The starting design is an antibody Fv that sits across a helical face and a neighbouring strand of its target, a DUF4283 domain-containing protein from Buddleja alternifolia. All structures and binding outcomes here are computed predictions, not experimental measurements.

Target: MRVLKSNPDFDPKDESPILPIWIKVLGLKPYWFHRQFLFHVASLIGKPLKLDEATTEIANPVMARICVEINILERLQQEIPVQVGDKICTLKIQYEGIS

Starting design: VH: QVQLVQSGAEVKKPGASVKVSCKASGYTFTDAGISWVRQAPGQGLEWMGVIYDEGDTSYAQKLQGRVTMTTDTSTSTAYMELRSLRSDDTAVYYCARALPTLMDVWGQGTTVTVSS VL: DIQMTQSPSSLSASVGDRVTITCRASEDIIKFLSWYQQKPGKAPKLLIYAASFLQTGVPSRFSGSGSGTDFTLTISSLQPEDFATYYCQQLYSKSTFGQGTKLEIK

The two are predicted to dock like this:
Amino acid sequence: MRVLKSNPDFDPKDESPILPIWIKVLGLKPYWFHRQFLFHVASLIGKPLKLDEATTEIANPVMARICVEINILERLQQEIPVQVGDKICTLKIQYEGIS
Amino acid sequence: QVQLVQSGAEVKKPGASVKVSCKASGYTFTDAGISWVRQAPGQGLEWMGVIYDEGDTSYAQKLQGRVTMTTDTSTSTAYMELRSLRSDDTAVYYCARALPTLMDVWGQGTTVTVSS
Amino acid sequence: DIQMTQSPSSLSASVGDRVTITCRASEDIIKFLSWYQQKPGKAPKLLIYAASFLQTGVPSRFSGSGSGTDFTLTISSLQPEDFATYYCQQLYSKSTFGQGTKLEIK
């Protein structure tokens, strides 16, 4: 359930649909776990804001957690195929606090 | 400062091979791939392929079987070899640093001329 | 192969004009699209990546939009140094470039 910041005169229809959302990206190869690559993957979904520090410290991880600014009125990608060489690595995207 | 420096111009005859080098500096070489793009005189850009490492290459369908891309991580250098050259392979050949969404730093280009 | 069709092939505009160049992919490429500027005798220069993100050092008059199959590069106020050829590139699967759009200043 999404909780909005309180404002005594808040009108829901004036609320911006662009929100910072944490996402989990699953299916990453170990050698992709650096900030530049992860931010470029996140840019396919929205504006990347920051990495979860626990993500960047886990050796040989298969999942990354990234905060991304997303327009929630647009279609949210559930999978993103990323071509790396001759291989297609299909990344699964989990949106925290949505669905 | 990220920089890609390519080897010098080449003149070749049909049927020969050419190997162009691309030396990278200013970043951790293994953090990104190297893509190769060529441009025939007066024409648009043509993607040739990409290498992330020896096991992770992808080539344009048109060039499959004629092109080999390799790297030498000890010298931070990428190589593109094009075999069985034809006159329509005459072009400027560029290398570029590649990530999944972009090619952000380009070499200066290498002119390859294939003529009888 | 995914075909990228740019429109127009060439255009002439005056300094200060708003210019729009479009790029259409033959299949859904999500936001795997970049825009490049190339001046004669020079390597291409990245302008926009992931459909809408401005590369560092690129003037803010450049912007990109689109998702799926239809993408747009916009120059909000054309400058004399913007005379160049512009290319879109899909990076979804075995990358391909559009045919290019030559922008001439009147």

Numbering runs sequentially along each chain, not by an antibody scheme. Binder residues are labelled heavy or light; the rest are the target's. In CDR-H3, heavy L99 to L102 cover helical target residues Q36, F37, H40 and L44. Light F32 bridges target L44 and I80, while CDR-L3 and CDR-H2 follow the strand and turn from target P81 to K87. Each mutant derives from the working design, the best so far.

## Light Y92N

Light Y92N shortens a CDR-L3 tyrosine that rests on target P81. The mutant is predicted to perform far worse than the working design and is dropped. No reliable pose emerges, but asparagine plausibly lacks the reach to cover the proline.

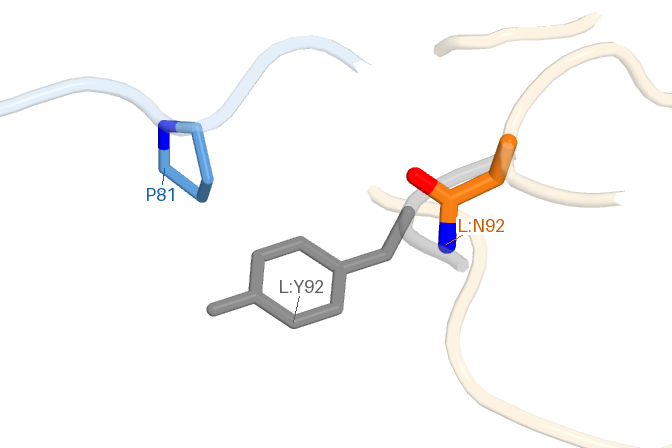
Light Y92N beside target P81, with the old side chain gray, the new one orange and the target blue. Only one of the repeated predictions is pictured each time, with dashes for its possible hydrogen bonds; the discussion ignores those that don't recur across predictions.

## Heavy Y52F

Heavy Y52F removes the hydroxyl from a CDR-H2 ring lying against target V84. The predicted effect on binding is neutral, and tyrosine stays. Phenylalanine keeps the contact, suggesting that the ring does the work.

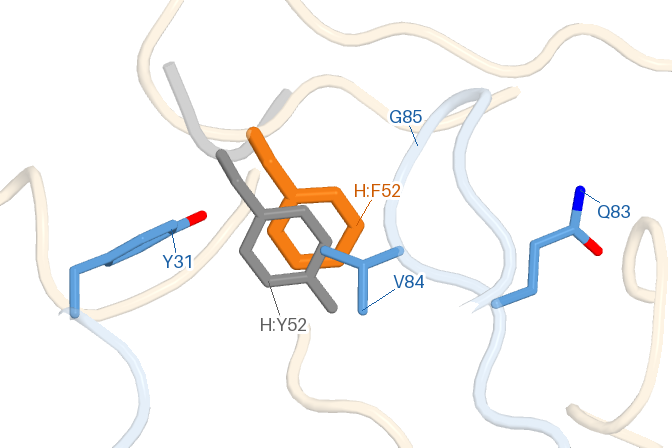
Heavy Y52F with target Y31, Q83, V84 and G85.

## Heavy Y52N + light F32W + S93H + K94Y

Heavy Y52N + light F32W alter rings touching target V84 and L44/I80, respectively, while light S93H + K94Y replace a serine grazing target Q83 and a lysine whose backbone bonds to it. Together they are expected to lower affinity sharply and are discarded. Without a credible pose, no single replacement can be blamed.

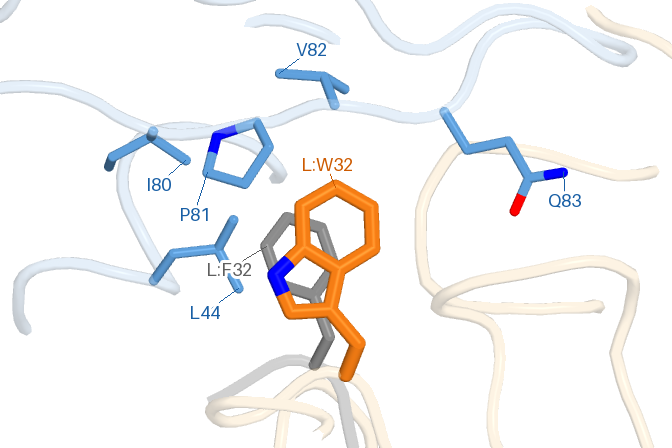
Light F32W with target L44 and I80 to Q83.

## Heavy T101I + light I30V

Heavy T101I replaces a threonine that hydrogen-bonds to target H40 and touches L44; light I30V trims a residue against target Q77. Predicted binding suffers greatly, and neither is kept. The pose is uncertain, though a bulkier side chain without the hydroxyl may fit poorly against the helix.

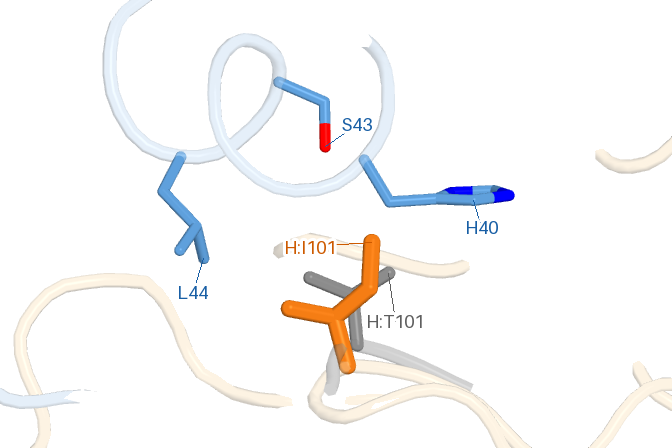
Heavy T101I, laid onto the earlier pose, with target H40, S43 and L44.

## Light F53L + Y92S

Light F53L + Y92S remove two rings, the first spanning target S43, G46, K47 and P48, the second covering P81. The modelled complex seems more loosely bound, so the working design stands. Leucine meets target F39 and S43, while serine only brushes Q83. The salt bridge from heavy D56 to target K87 disappears, as does the contact of light Y49 with target H40. Uncovering the proline may again contribute.

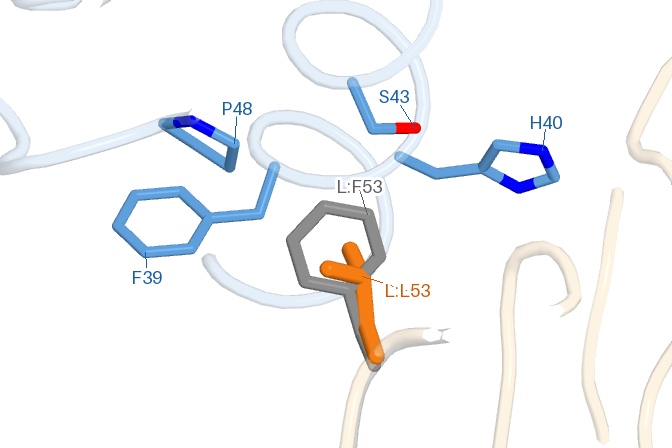
Light F53L with target F39, H40, S43 and P48, the old binder laid onto the new pose.

## Heavy G55I + D56G + P100W + light I30F

Heavy G55I + D56G change a glycine grazing target K87 and an aspartate paired with that lysine, close to the like-charged D86. Heavy P100W replaces a proline on target F37 and V82, and light I30F enlarges the residue on target Q77. The mutant is predicted to fare far worse than the working design and is rejected. It has no dependable pose; tryptophan may crowd the proline's site, but that effect is not isolated.

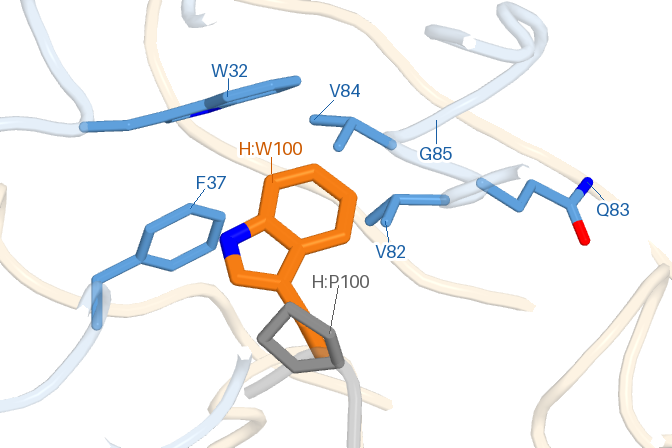
Heavy P100W, laid onto the earlier pose, with target W32, F37 and V82 to G85.

## Heavy R97N + L99R + light I30G + S93G

Heavy R97N + L99R replace an arginine skimming target Q36 and a leucine against Q36 and H40. Light I30G + S93G remove side chains that touch target Q77 and graze Q83. The computed effect is strongly negative, and none is retained. The binder cannot be placed reliably; a charge against the helix or looser glycine-containing loops could be responsible.

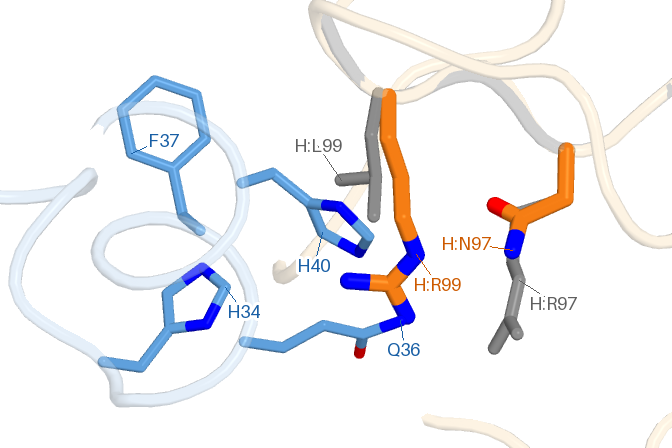
Heavy L99R + R97N, laid onto the earlier pose, with target H34, Q36, F37 and H40.

## Heavy Y59H + L99F

Heavy Y59H + L99F change a tyrosine with no stable target contact and the leucine on target Q36 and H40. The pair is expected to raise affinity and enters the working design. Phenylalanine keeps both contacts and adds target F37. Light S93 gains a hydrogen bond to target Q83, although heavy D56 loses its salt bridge. Since the histidine makes no lasting contact, fuller aromatic packing is the likelier explanation, but the replacements are not tested separately.

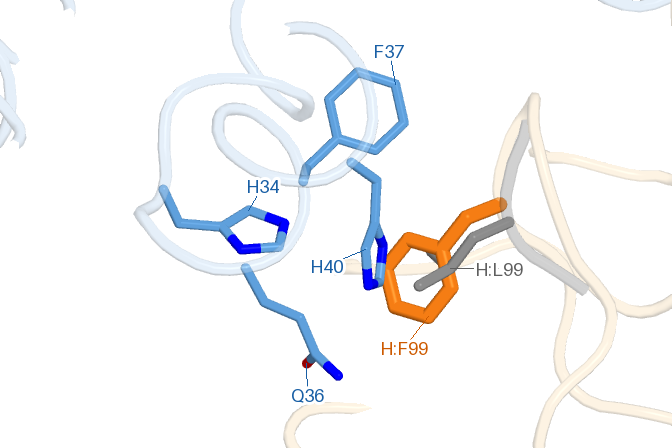
Heavy L99F with target H34, Q36, F37 and H40.

## Heavy T57Y + F99V + light F32K + S93N

Heavy T57Y + F99V alter a backbone partner of target D86 and the ring on Q36, F37 and H40. Light F32K + S93N replace the ring on target L44 and I80 and the serine bonded to Q83. Modelled binding suffers severely, and the mutant is dropped. No clear pose results, but losing both rings probably strips cover from hydrophobic surface.

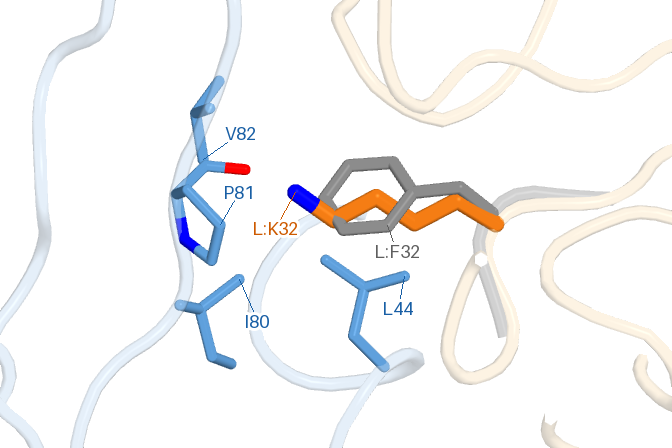
Light F32K, laid onto the earlier pose, with target L44, I80, P81 and V82.

## Light K31Y

Light K31Y replaces a CDR-L1 lysine lying against target L44. The predicted complex seems far more loosely bound, so lysine stays. The pose is unresolved; a rigid ring may not fit where a flexible chain does.

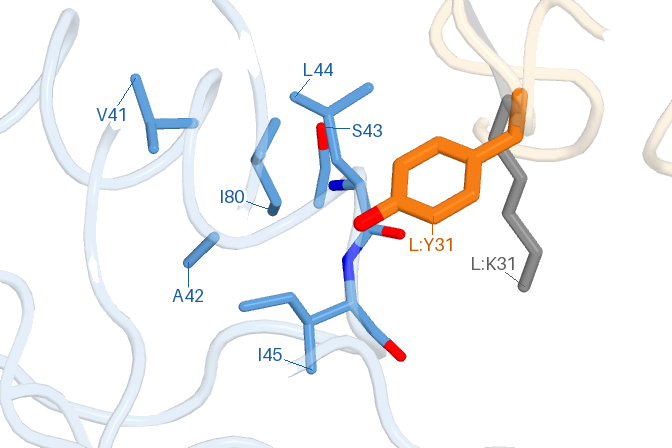
Light K31Y, laid onto the earlier pose, with target V41 to I45 and I80.

## Heavy P100H

Heavy P100H changes only the proline against target F37 and V82. This mutant is predicted to perform far worse than the working design and is discarded. Although no trustworthy pose is available, the larger, polar histidine probably suits this nonpolar site poorly, and proline may also hold CDR-H3 in shape.

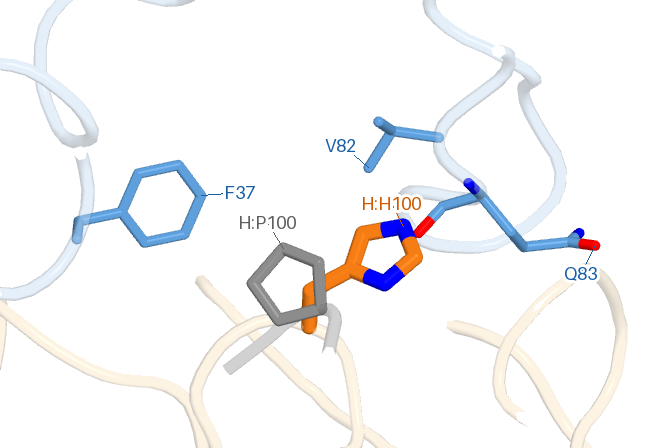
Heavy P100H, laid onto the earlier pose, with target F37, V82 and Q83.

## Heavy T57W + light F53S

Heavy T57W enlarges the backbone partner of target D86, and light F53S removes the ring over target S43 and G46 to P48. The computed effect is neutral, and neither is adopted. Both new residues make only glancing contact, and light S93 loses its hydrogen bond. New packing may compensate: heavy Y52 on target G85, heavy S58 on target D86 and light F32 on target V82.

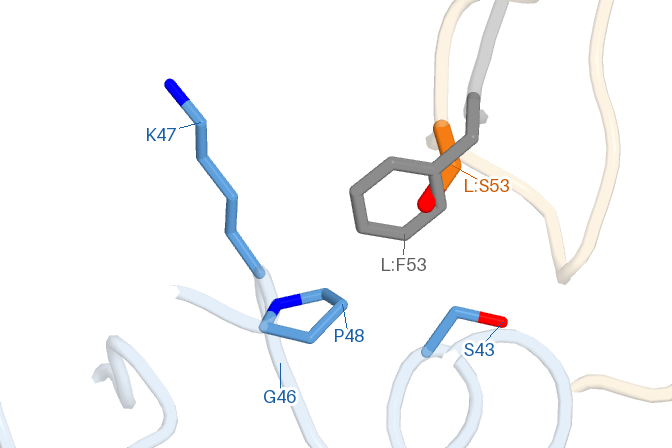
Light F53S with target S43, G46, K47 and P48.

## Light I30F

Light I30F, now alone, replaces the isoleucine against target Q77. It is expected to raise affinity and is carried forward. The ring retains target Q77 and reaches L44, where light K31 gives up its packing. Light F32 gains target V82, and light Y49 gains target S43. The larger side chain appears to fill out the edge of the hydrophobic patch, a benefit presumably masked earlier by the accompanying replacements.

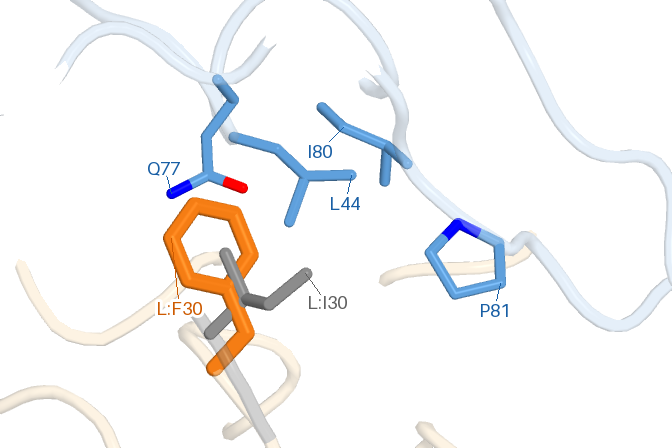
Light I30F with target L44, Q77, I80 and P81.

## Light F32Y + S93R

Light F32Y + S93R add a hydroxyl to the ring on target L44, I80 and V82 and replace the serine bonded to Q83. Predicted binding suffers greatly, and the pair is rejected. Tyrosine keeps target L44 and bonds to the P81 backbone but leaves I80 and V82, while arginine meets target I88. Light F30 also loses its packing. The hydroxyl may gain its bond at the expense of the hydrophobic cluster.

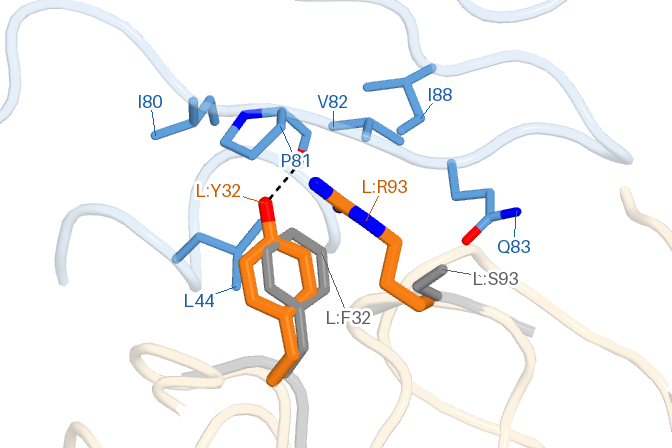
Light F32Y + S93R with target L44, I80 to Q83 and I88.

## Heavy F99I + P100G + light F53V + K94T

Heavy F99I + P100G shrink the residues covering target Q36, F37, H40 and V82. Light F53V + K94T shorten the ring on target S43, G46 and K47 and the lysine whose backbone bonds to Q83. The modelled complex seems much more loosely bound, and nothing is kept. No convincing pose remains, though reduced packing and a more flexible CDR-H3 are plausible causes.

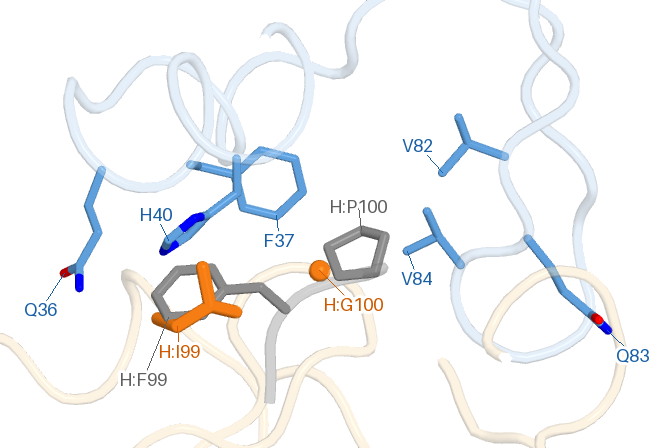
Heavy F99I + P100G, laid onto the earlier pose, with target Q36, F37, H40 and V82 to V84.

## Heavy G55D + S58G + light Y92R + S93R

Heavy G55D + S58G change a glycine without stable contact and a serine on target G85. Light Y92R + S93R replace the partners of target P81 and Q83. The mutant is predicted to outperform the working design and succeeds it. Light R92 still covers target P81 and also bonds to its backbone, with a reach that asparagine and serine lack. Light R93 lies on target I88, and light K94 trades its bond to target Q83 for a salt bridge with D86. Heavy D55 forms a backbone hydrogen bond with target K87, while heavy G58 only skims the turn. The gain may be shared among these contacts.

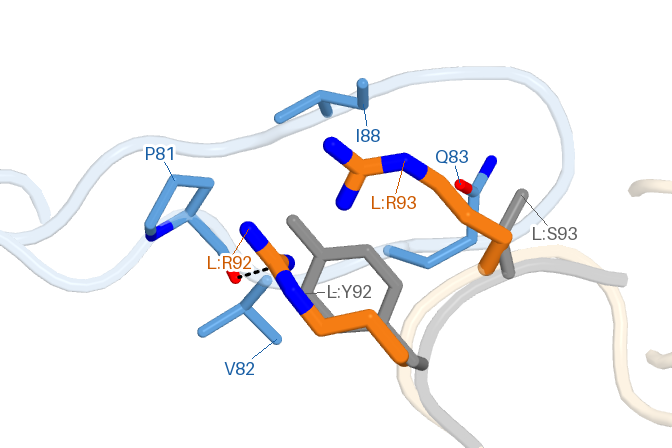
Light Y92R + S93R with target P81, V82, Q83 and I88.

## Heavy F99G + D104A + light K31Q + F32Y

Heavy F99G + D104A remove the ring on target Q36, F37 and H40 and a carboxylate grazing Q36. Light K31Q + F32Y alter a lysine brushing target L44 and the ring on L44, I80 and V82. The predicted effect is strongly negative, and the mutant is dropped. It finds no settled pose, possibly because both aromatic anchors are disturbed.

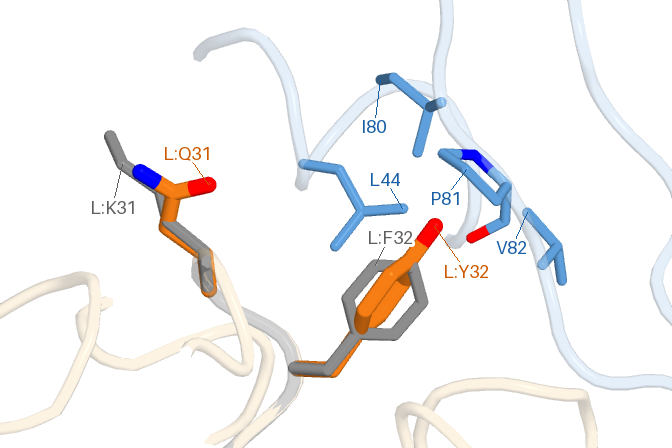
Light F32Y + K31Q, laid onto the earlier pose, with target L44, I80, P81 and V82.

## The resulting interface

The best design carries heavy G55D + S58G + Y59H + L99F and light I30F + Y92R + S93R. It is predicted to bind far better than the start, with a confidently modelled interface in which heavy D56 pairs with target K29 and K87.

Final design: VH: QVQLVQSGAEVKKPGASVKVSCKASGYTFTDAGISWVRQAPGQGLEWMGVIYDEDDTGHAQKLQGRVTMTTDTSTSTAYMELRSLRSDDTAVYYCARAFPTLMDVWGQGTTVTVSS VL: DIQMTQSPSSLSASVGDRVTITCRASEDIFKFLSWYQQKPGKAPKLLIYAASFLQTGVPSRFSGSGSGTDFTLTISSLQPEDFATYYCQQLRRKSTFGQGTKLEIK

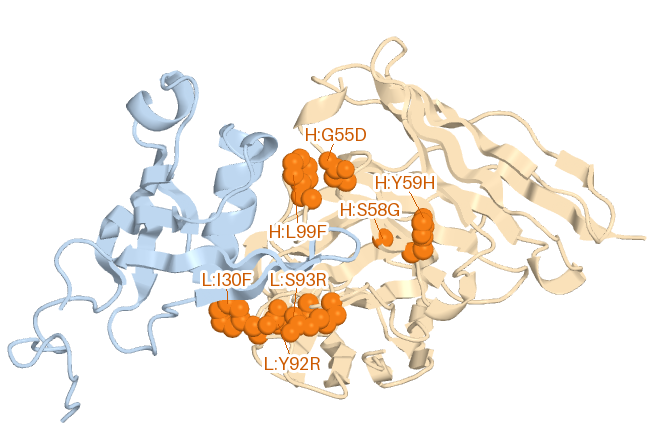
The final complex, target pale blue and binder pale orange, with side chains that differ from the start as orange spheres.

The predictions favor a nonpolar core: phenylalanine at heavy 99 against target Q36, F37 and H40, proline at heavy 100 against target F37 and V82, and phenylalanines at light 30 and 32 around target L44. Along the strand and turn, they favor a ring at heavy 52 on target V84, a side chain at light 92 long enough to cover target P81, and complementary charges, with light K94 facing target D86 and heavy D56 facing the target's lysines. Light 53 and heavy 57 appear more tolerant, at least when changed together.

The clearest replacements to avoid are light Y92N, light K31Y and heavy P100H, each unfavorable alone. Changing light F32 or heavy T101, or shrinking heavy F99, is also disfavored, though that evidence comes only from combined replacements.